# Remodeling an antibody Fv against a dodecin domain-containing protein

The target was a dodecin domain-containing protein: MTQGTPLPRGREHRMSNHTYRVTEVVGTSPDGVDQAVRNAVTRASQTLRKLDWFEVTQVRGQIEDGQVAHWQVGLKLGFRLEESD

The starting design was an antibody Fv: VH: DVQLQESGPSLVKPSQTLSLTCSVTGDPVPGMVISWIRKFPGNRLEYMGYVNHEGNTYYNPSLKSRISITRDTSKNQYYLDLNSVTTEDTATYYCANNNYDYWGQGTLVTVSA VL: DIVLTQSPATLSVTPGNSVSLSCRASQSVDTDLHWYQQKSHESPRLLIKAASIRESGIPSRFSGSGSGTDFTLSINSVETEDFGMYFCQQTDGDPDTFGGGTKLEIK

A model of the two together, with the target as the first chain:
């Protein structure tokens, strides 16, 4: 939550530092780039614990009869390495 | 949709190994992450550990000398073993998926002589 | 371990009124704070994820706010089905930890 003020007083707010493993997936959809990304993230989140970010690496599409029929979006996905021991 | 169900003995004697199974049915994805959580009398919840998509595990340091979490992907079953139990291990044991949006019904395990 | 302190331990409310439940973390957990409801004889039910994102199917009277160490679950116009236990959980630090819970009961 924001405190409703510009900055908290009395103590510096610290962000957590995480180490990430990165994997690549391709999301697909006939309904646009954003839907292709959402499809990939939703599916990956079922098997990757603490999936935090993505990076679009490429966008491709299938063209049929002069129309974009399908989007293919390459993604890097970052998920946390959790400390053993 | 995914359904989770814990099974195993409801009574275990001190010093023995508590062994539970989480059975996953419906539409589970391969490599599904399953976590084990227990709820003690008095409503305190404790995260126990997980097995991830590669079969690797993470264990709560409070349990790491006694806990083992394994899986059989051909049966969509996940297993919890907790060694050398005491009465303090009496709890309701749950399995849950990666996003904690699916939980089993829980199984009460009582540790008593 | 990151300790989550929930307050109050018990909150009595008349249906129709609004309430706020507090969860404080012993160190920053960013927005990796989640809220669960658990009714008697049921498994926990995820309500709010990542401090403020309502889970699909959760009524809009539930909302979450906060980041860092100070988090709030708000229930606007409490209904009779809302009574039960509420737990917060952090997933920023290892291991994941839970708060001690707040019991919401009818006044």
């Amino acid at each position: 939550m924001t405190q409703g003020t510009p900055l908290p007083r009395g103590r510096e707010h610290r962000m957590s530092n995480h180490t990430y493993r990165v994997t690549e997936v391709v999301g697909t959809s006939p309904d646009g780039v954003d839907q292709a990304v959402r499809n990939a993230v939703t599916r990956a989140s079922q098997t990757l614990r603490k999936l935090d970010w993505f990076e679009v690496t490429q966008v491709r599409g299938q063209i049929e009869d002069g129309q974009v029929a399908h989007w293919q979006v390459g993604l890097k996905l970052g998920f946390r390495l959790e400390e053993s021991d | 949709d995914v359904q989770l169900q814990e099974s195993g003995p409801s009574l275990v004697k001190p010093s023995q190994t508590l062994s539970l199974t989480c059975s996953v049915t419906g539409d589970p994805v391969p490599g599904m992450v399953i976590s084990w959580i227990r709820k003690f009398p008095g409503n305190r919840l404790e995260y126990m550990g997980y097995v991830n998509h590669e079969g690797n595990t993470y264990y709560n340091p409070s349990l790491k000398s006694r806990i083992s979490i394994t899986r059989d992907t051909s049966k969509n079953q996940y297993y919890l073993d907790l060694n050398s139990v005491t009465t303090e291990d009496t709890a309701t044991y749950y399995c849950a998926n990666n996003n904690y949006d699916y939980w089993g019904q829980g199984t009460l395990v009582t540790v008593s002589a | 371990d990151i300790v989550l302190t929930q307050s109050p331990a018990t909150l009595s409310v008349t249906p129709g009124n609004s309430v706020s439940l507090s969860c404080r973390a012993s160190q920053s957990v960013d927005t990796d704070l989640h809220w669960y409801q658990q009714k008697s004889h049921e498994s926990p039910r995820l309500l709010i994820k990542a401090a403020s994102i309502r889970e699909s199917g959760i009524p809009s009277r539930f909302s979450g706010s906060g980041s860092g160490t100070d988090f709030t679950l708000s229930i606007n116009s409490v209904e009779t089905e809302d009574f039960g236990m509420y737990f917060c959980q952090q997933t920023d630090g290892d291991p994941d930890t839970f708060g001690g819970g707040t019991k919401l009961e009818i006044k």

All structures and effects on binding were computed, and none was tested experimentally. Numbering is sequential along each chain; binder residues carry VH or VL, and unprefixed residues belong to the target.

The Fv sat across a target helix and its neighboring loops. VH Val29 and VH Val33 lay against the helix, while VH His53 covered Thr47, Leu48 and Phe79. Arg49 was surrounded by side chains including VH Tyr50, VH Asn98 and VL Asp96. VL Asp32 paired with Arg80, VL Asp92 hydrogen-bonded to Ser16 and His18, and VH Tyr58 rested on the target's acidic tail.

## 1. VL Ser28→Gly

This replacement was predicted to leave binding essentially unchanged, so the starting design remained the reference, the best design so far. The CDR-L1 serine had only grazed His13, Arg14 and Ser16, apparently leaving little to lose.

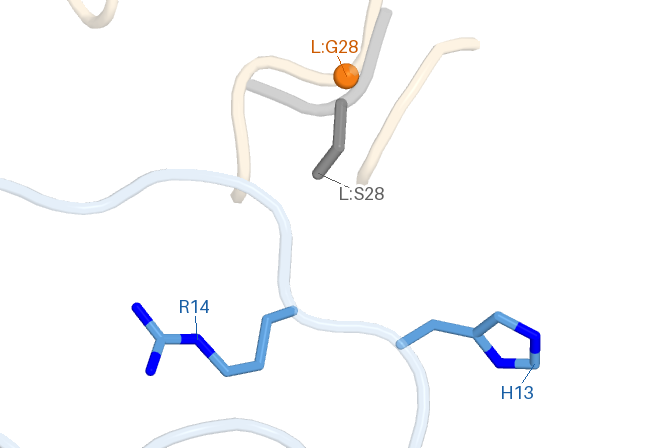
VL Ser28→Gly near His13 and Arg14, with the old residue gray, the new one orange and target residues blue. These views use one predicted model apiece and draw its polar contacts as dashes; the text goes by what most predictions agree on, which may be fewer bonds.

## 2. VH Asn99→Gly / VL Asp92→His

Predicted binding hardly moved, and the reference stood. The glycine gave up a marginal contact with Ser45. In CDR-L3, histidine traded hydrogen bonds to Ser16 and His18 for packing against His18 and a backbone bond to Arg80. The pose shifted, and VL Asp94 took over from VL Asp32 in pairing with Arg80, so gains may have offset losses.

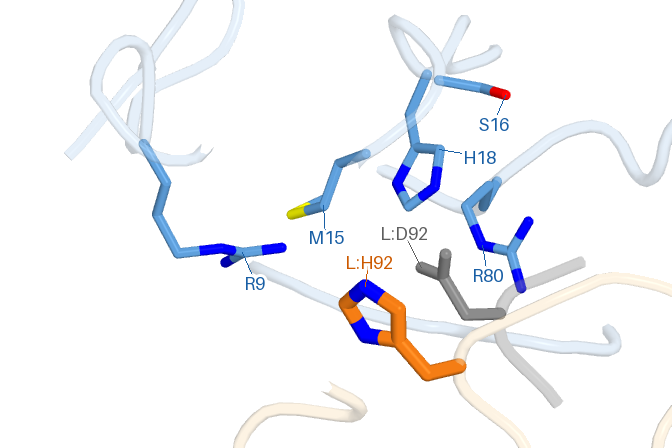
VL Asp92→His with Ser16, His18 and Arg80.

## 3. VH Val33→Pro / VH Tyr58→Asn / VH Tyr59→Arg

This mutant was predicted to strengthen binding and became the reference. The CDR-H1 proline kept the Thr47 contact and added Arg49. In CDR-H2, asparagine exchanged packing on the tail for a hydrogen bond to the Glu83 backbone. Arginine, replacing an unengaged tyrosine, formed a salt bridge with Asp85, which VH Thr57 now also bonded. Securing the tail plausibly outweighed polar contacts lost elsewhere, although no replacement was tested alone.

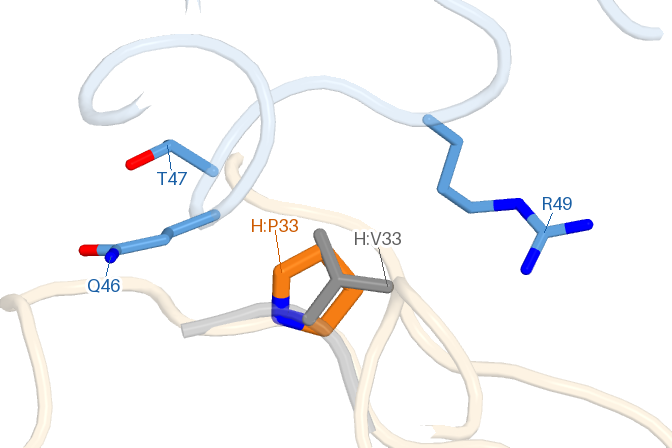
VH Val33→Pro beside Gln46, Thr47 and Arg49.

## 4. VH Pro33→Leu

Leucine was predicted to weaken binding and was dropped. It met Thr47 and Arg49 as proline had, but VH His53 lost Leu48 and VH Glu54 lost its salt bridge to Arg21. The larger side chain may have disturbed neighboring CDR-H2.

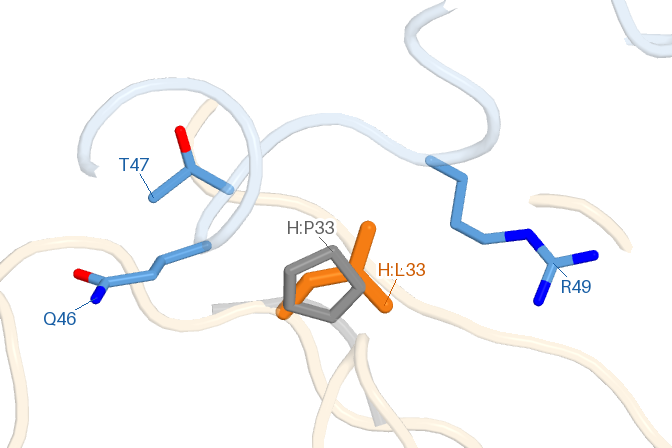
VH Pro33→Leu beside Gln46, Thr47 and Arg49.

## 5. VH Tyr50→Phe

Removing this hydroxyl strengthened predicted binding, giving a new reference. The CDR-H2 ring still lay against Arg49 and Glu82, but no longer hydrogen-bonded to Glu82. The contacts alone did not explain the gain; perhaps that bond never repaid the cost of stripping water from the hydroxyl.

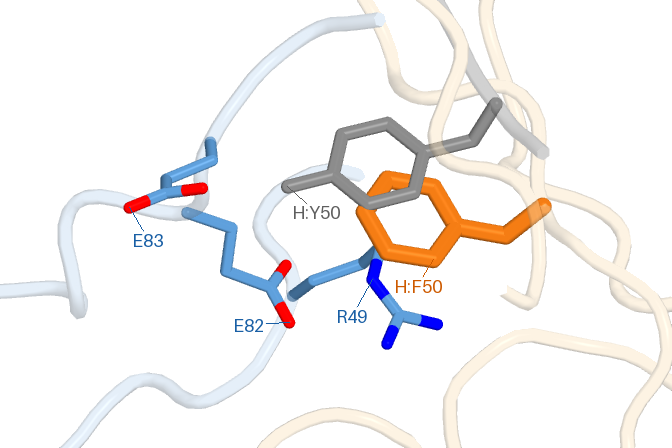
VH Tyr50→Phe with Arg49, Glu82 and Glu83.

## 6. VH Val29→Ile / VH Asn52→Arg / VL Ser52→Tyr

Together these were predicted to weaken binding sharply and were discarded. Isoleucine kept only Gln46 of valine's helix contacts, and the VL site stayed off the target. Arginine gained a salt bridge to Glu82, but VH His53 lost Thr47, Leu48 and Phe79, suggesting that added bulk had pried the heavy chain from that patch.

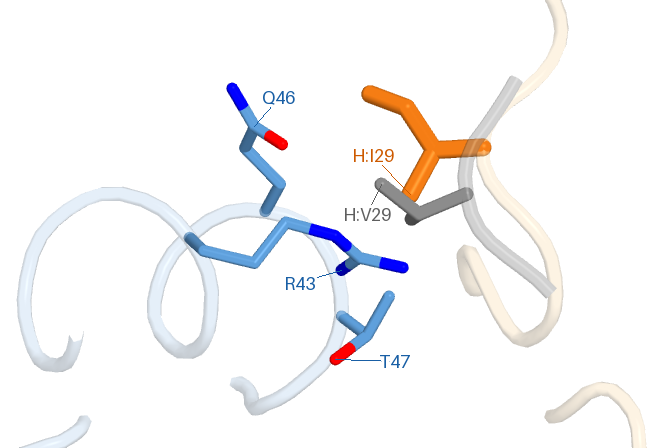
VH Val29→Ile with Arg43, Gln46 and Thr47.

## 7. VL Asp32→Trp

Tryptophan made no appreciable difference to predicted binding and was not retained. CDR-L1 lost its salt bridge to Arg80, while the indole lay against Arg11, Asp52 and Arg80. Broad packing apparently compensated for the charge pair.

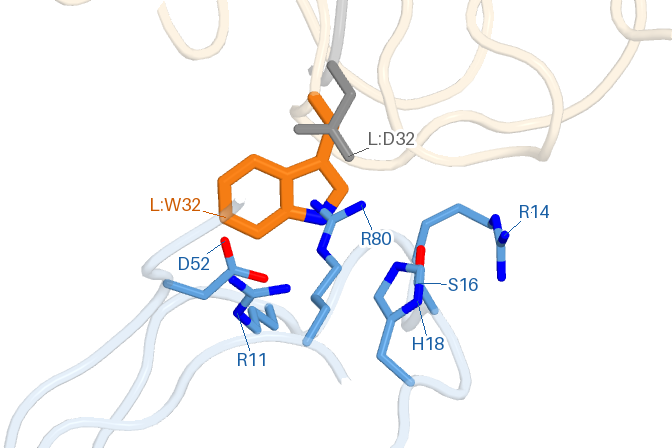
VL Asp32→Trp among Arg11, Asp52 and Arg80.

## 8. VL Asp32→Val / VL Ala50→Trp / VL Asp92→Gln

Modeled binding weakened greatly, and the reference held. Valine forfeited the Arg80 salt bridge with no packing in return, and tryptophan merely brushed Asp52. Glutamine bonded to Arg80 and the Arg14 backbone instead of His18, and the pose shifted. Losing both aspartates may have unseated the light chain.

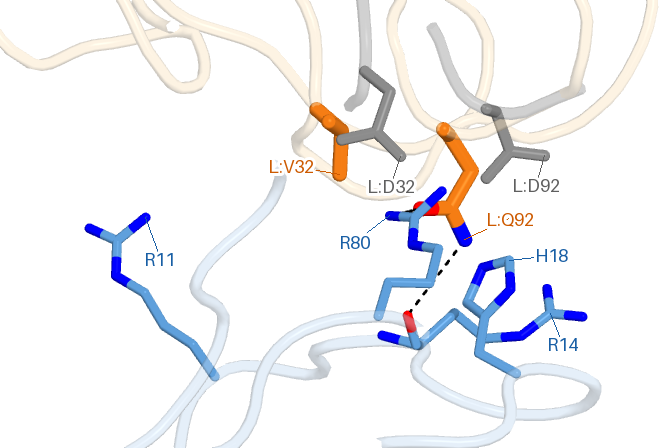
VL Asp92→Gln / VL Asp32→Val near Arg14, His18 and Arg80.

## 9. VH Phe50→Tyr / VH His53→Asp / VH Tyr59 restored (Arg59→Tyr)

This combination was predicted to weaken binding severely and was set aside. Aspartate scarcely reached the Thr47, Leu48 and Phe79 patch that histidine had covered, and a small charged group probably suited that surface poorly. VH Tyr50 restored the previously disfavored hydroxyl, while VH Tyr59 held Asp85 only through its backbone.

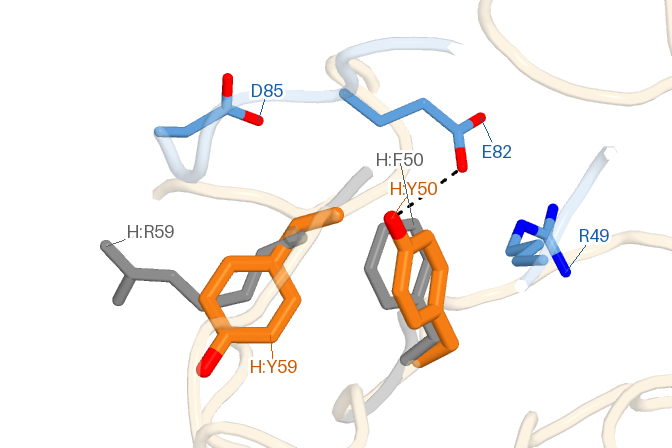
VH Phe50→Tyr / VH Arg59→Tyr with Arg49, Glu82 and Asp85.

## 10. VH Arg59→Asp / VL Ser52→Asn / VL Thr91→Val

The prediction was weaker binding, so none was kept. Aspartate placed a negative charge beside Asp85, a likely source of repulsion. Valine preserved threonine's backbone bond to Lys50 but lost the one to Arg80. The asparagine made no lasting contact.

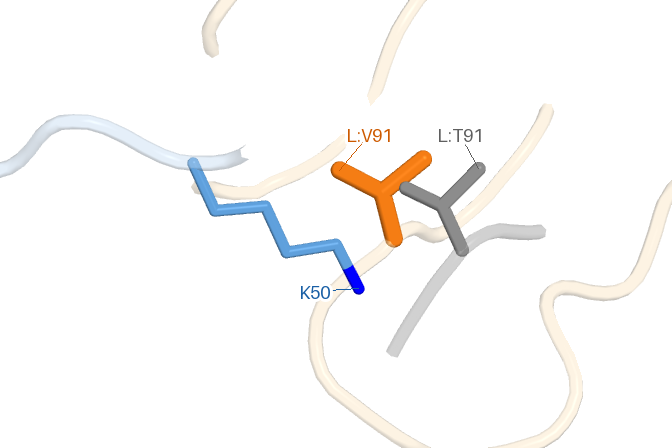
VL Thr91→Val beside Lys50.

## 11. VL Asp30→Gly / VL Asp32→Pro / VL Asp92→Gly

Removing these aspartates was predicted to weaken binding substantially, leaving the reference in place. A faint Arg14 contact, the Arg80 salt bridge and the His18 hydrogen bond disappeared, and the pose moved. A backbone bond from VL Gly92 to Arg80 seemed a poor substitute for acidic side chains facing a basic surface.

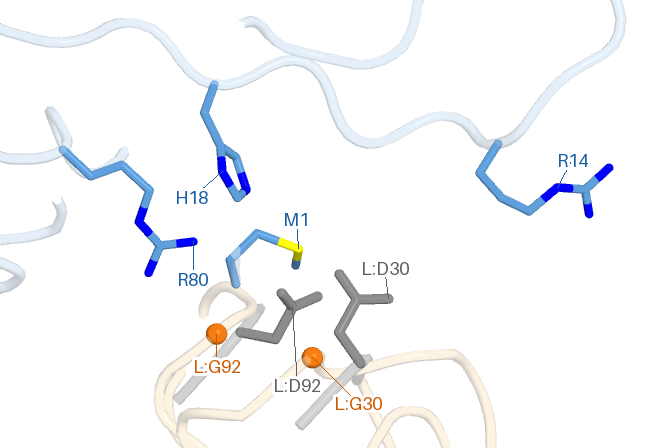
VL Asp92→Gly / VL Asp30→Gly near Arg14, His18 and Arg80.

## 12. VH Asn52→His / VH Asn98→Leu / VL Thr91→Leu

Predicted binding was far weaker, and the mutant was rejected. No reliable pose emerged, so its contacts could not be read. In the reference, VH Asn98 of CDR-H3 had bonded to the Ser45 and Leu48 backbones, and all three sites lay near Arg49 or Lys50. Crowding there was one possible cause.

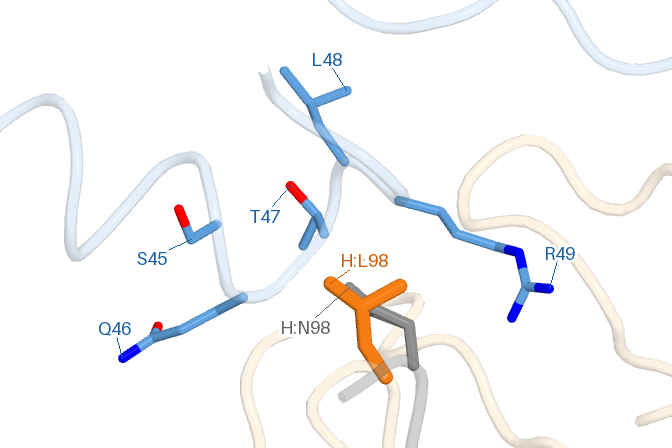
VH Asn98→Leu with Ser45, Leu48 and Arg49.

## 13. VH Val29→Leu / VH Arg59→Lys

These conservative replacements were predicted to weaken binding and went no further. Leucine touched Arg43, Gln46 and Thr47 as valine had. Lysine formed a salt bridge with Asp85, while its backbone bond moved from Asp85 to Ser84. Nothing in these contacts clearly accounted for the loss.

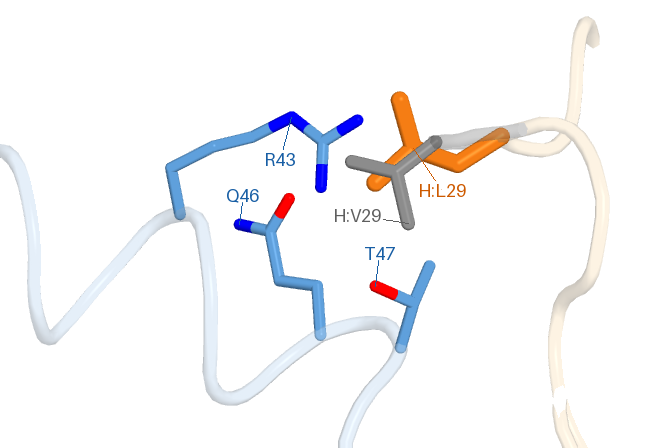
VH Val29→Leu with Arg43, Gln46 and Thr47.

## 14. VH Pro30→Lys / VH His53→Tyr

This pair weakened modeled binding and was not adopted. Lysine remained as peripheral as proline, and tyrosine covered the same patch as histidine. VH Asn58 lost its bond to the Glu83 backbone, hinting at a small displacement of CDR-H2.

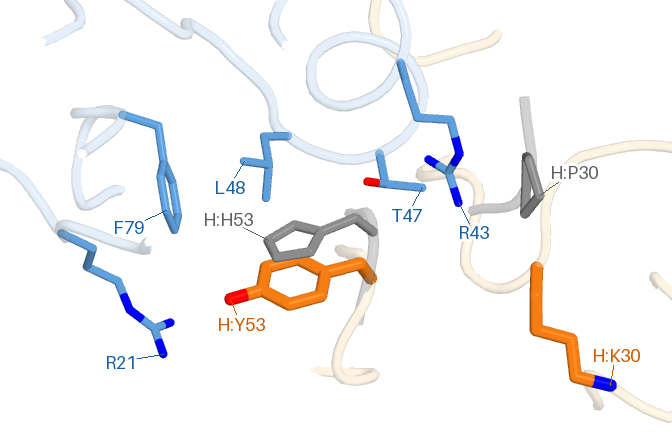
VH His53→Tyr / VH Pro30→Lys near Arg43, Thr47, Leu48 and Phe79.

## 15. VH Asn98→Gly / VL Asp96→Glu

The two replacements were predicted to strengthen binding, and both entered the reference. Glycine surrendered the bonds to the Ser45 and Leu48 backbones. In CDR-L3, glutamate formed salt bridges with both Arg49 and Lys50, whereas the preceding reference's aspartate had held only Lys50. Longer reach, perhaps helped by the space glycine freed, may have outweighed repulsion from nearby Glu82.

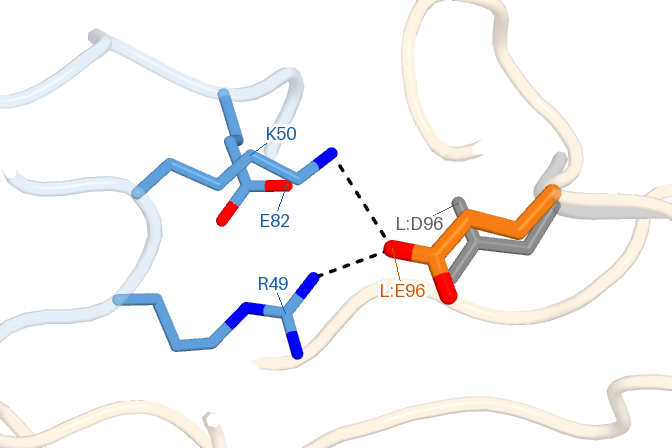
VL Asp96→Glu with Arg49, Lys50 and Glu82.

## 16. VH Arg59→Tyr / VL Asp92→Tyr / VL Glu96→Asp

A large weakening was predicted, and the reference stayed. The Asp85 salt bridge vanished, along with bonds from VH Thr57 and VH Asn58 to the tail's backbone. VL Tyr92 lay against His18 and bonded to it through the backbone, but lost Ser16. Aspartate still paired with Arg49 and Lys50, so the visible damage lay at the other sites.

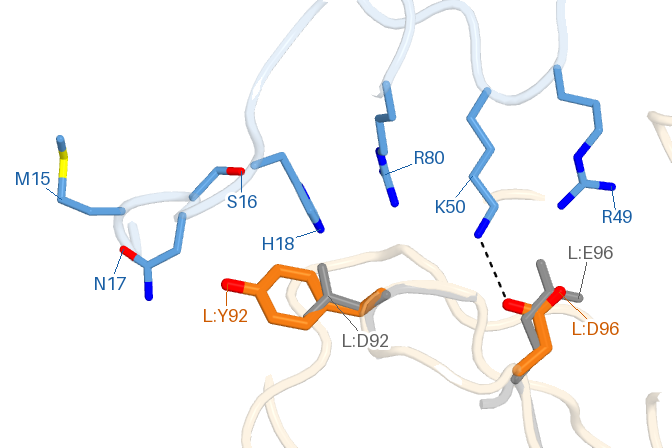
VL Asp92→Tyr / VL Glu96→Asp with Ser16, His18, Arg49 and Lys50.

## 17. VH Arg59→Tyr / VL Asp32→Lys / VL Asp94→Gln

This mutant was predicted to weaken binding and was passed over. Tyrosine touched Asp85 without pairing with its charge, and glutamine stayed at the margin. Lysine found Asp52 but brought a positive charge close to Arg80, while VL Asp92 lost Ser16 and His18. Poorer charge matching on both chains probably contributed.

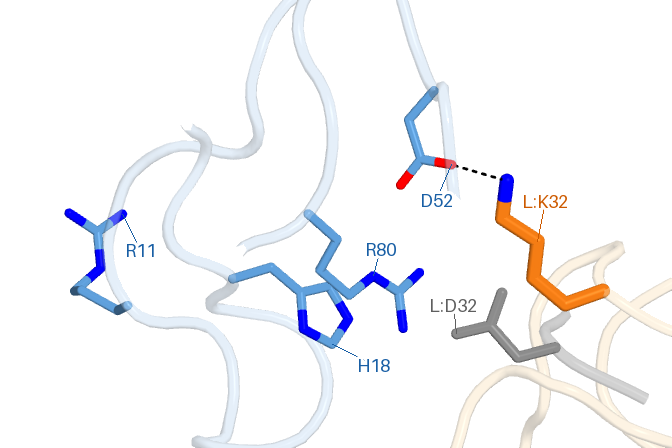
VL Asp32→Lys near His18, Asp52 and Arg80.

## 18. VH Asn58→Ser / VL Asp92→Tyr / VL Glu96→Asp

Computed binding weakened steeply, so the reference was unchanged. The shorter serine lost the Glu83 backbone bond, tyrosine again abandoned Ser16, and aspartate kept both salt bridges. Sharing its VL replacements with mutant 16 cast suspicion on that pair, without separating their effects.

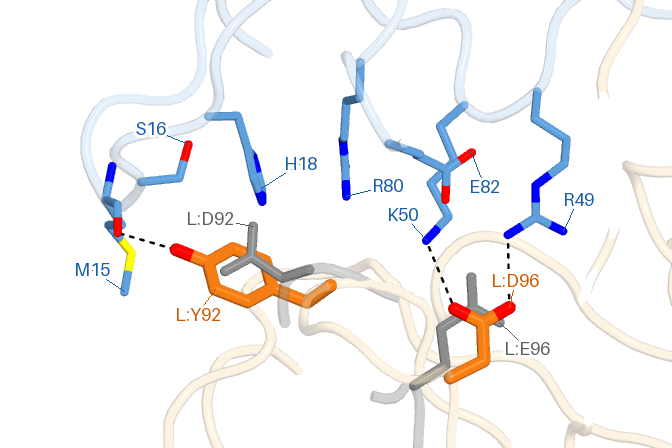
VL Asp92→Tyr / VL Glu96→Asp with Ser16, His18, Arg49, Lys50 and Glu82.

## The final design and what the target favored

The best design was mutant 15: VH: DVQLQESGPSLVKPSQTLSLTCSVTGDPVPGMPISWIRKFPGNRLEYMGFVNHEGNTNRNPSLKSRISITRDTSKNQYYLDLNSVTTEDTATYYCANGNYDYWGQGTLVTVSA VL: DIVLTQSPATLSVTPGNSVSLSCRASQSVDTDLHWYQQKSHESPRLLIKAASIRESGIPSRFSGSGSGTDFTLSINSVETEDFGMYFCQQTDGDPETFGGGTKLEIK

It carried VH Val33→Pro / VH Tyr50→Phe / VH Tyr58→Asn / VH Tyr59→Arg / VH Asn98→Gly / VL Asp96→Glu. It was predicted to bind far more strongly than the starting Fv, with moderate confidence in the modeled interface.

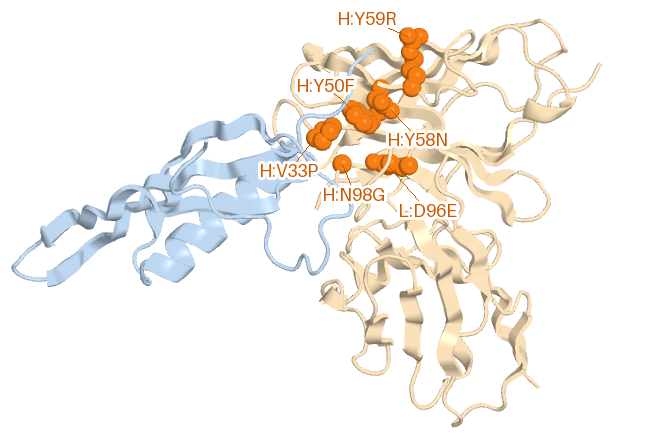
The final complex, with the target pale blue, the binder pale orange and the changed side chains as orange spheres.

Along the helix, the predictions favored compact nonpolar residues, VH Val29 and VH Pro33, with VH His53 over Thr47, Leu48 and Phe79. Around Arg49 and Lys50 they favored a ring without a hydroxyl, VH Phe50, and the combination of VH Gly98 with the longer acid VL Glu96. The acidic tail was best met by hydrogen bonds from VH Thr57 and VH Asn58 and the positive charge of VH Arg59. VL Asp32 and VL Asp92 suited Arg80, Ser16 and His18, although tryptophan at the former and histidine at the latter were tolerated in separate mutants.

The predictions disfavored leucine at VH position 33. On the less direct evidence of combined replacements, they also argued against enlarging VH Val29, crowding Arg49, placing an acid on the Leu48 patch or beside Asp85, and removing VL Asp32 and VL Asp92 together.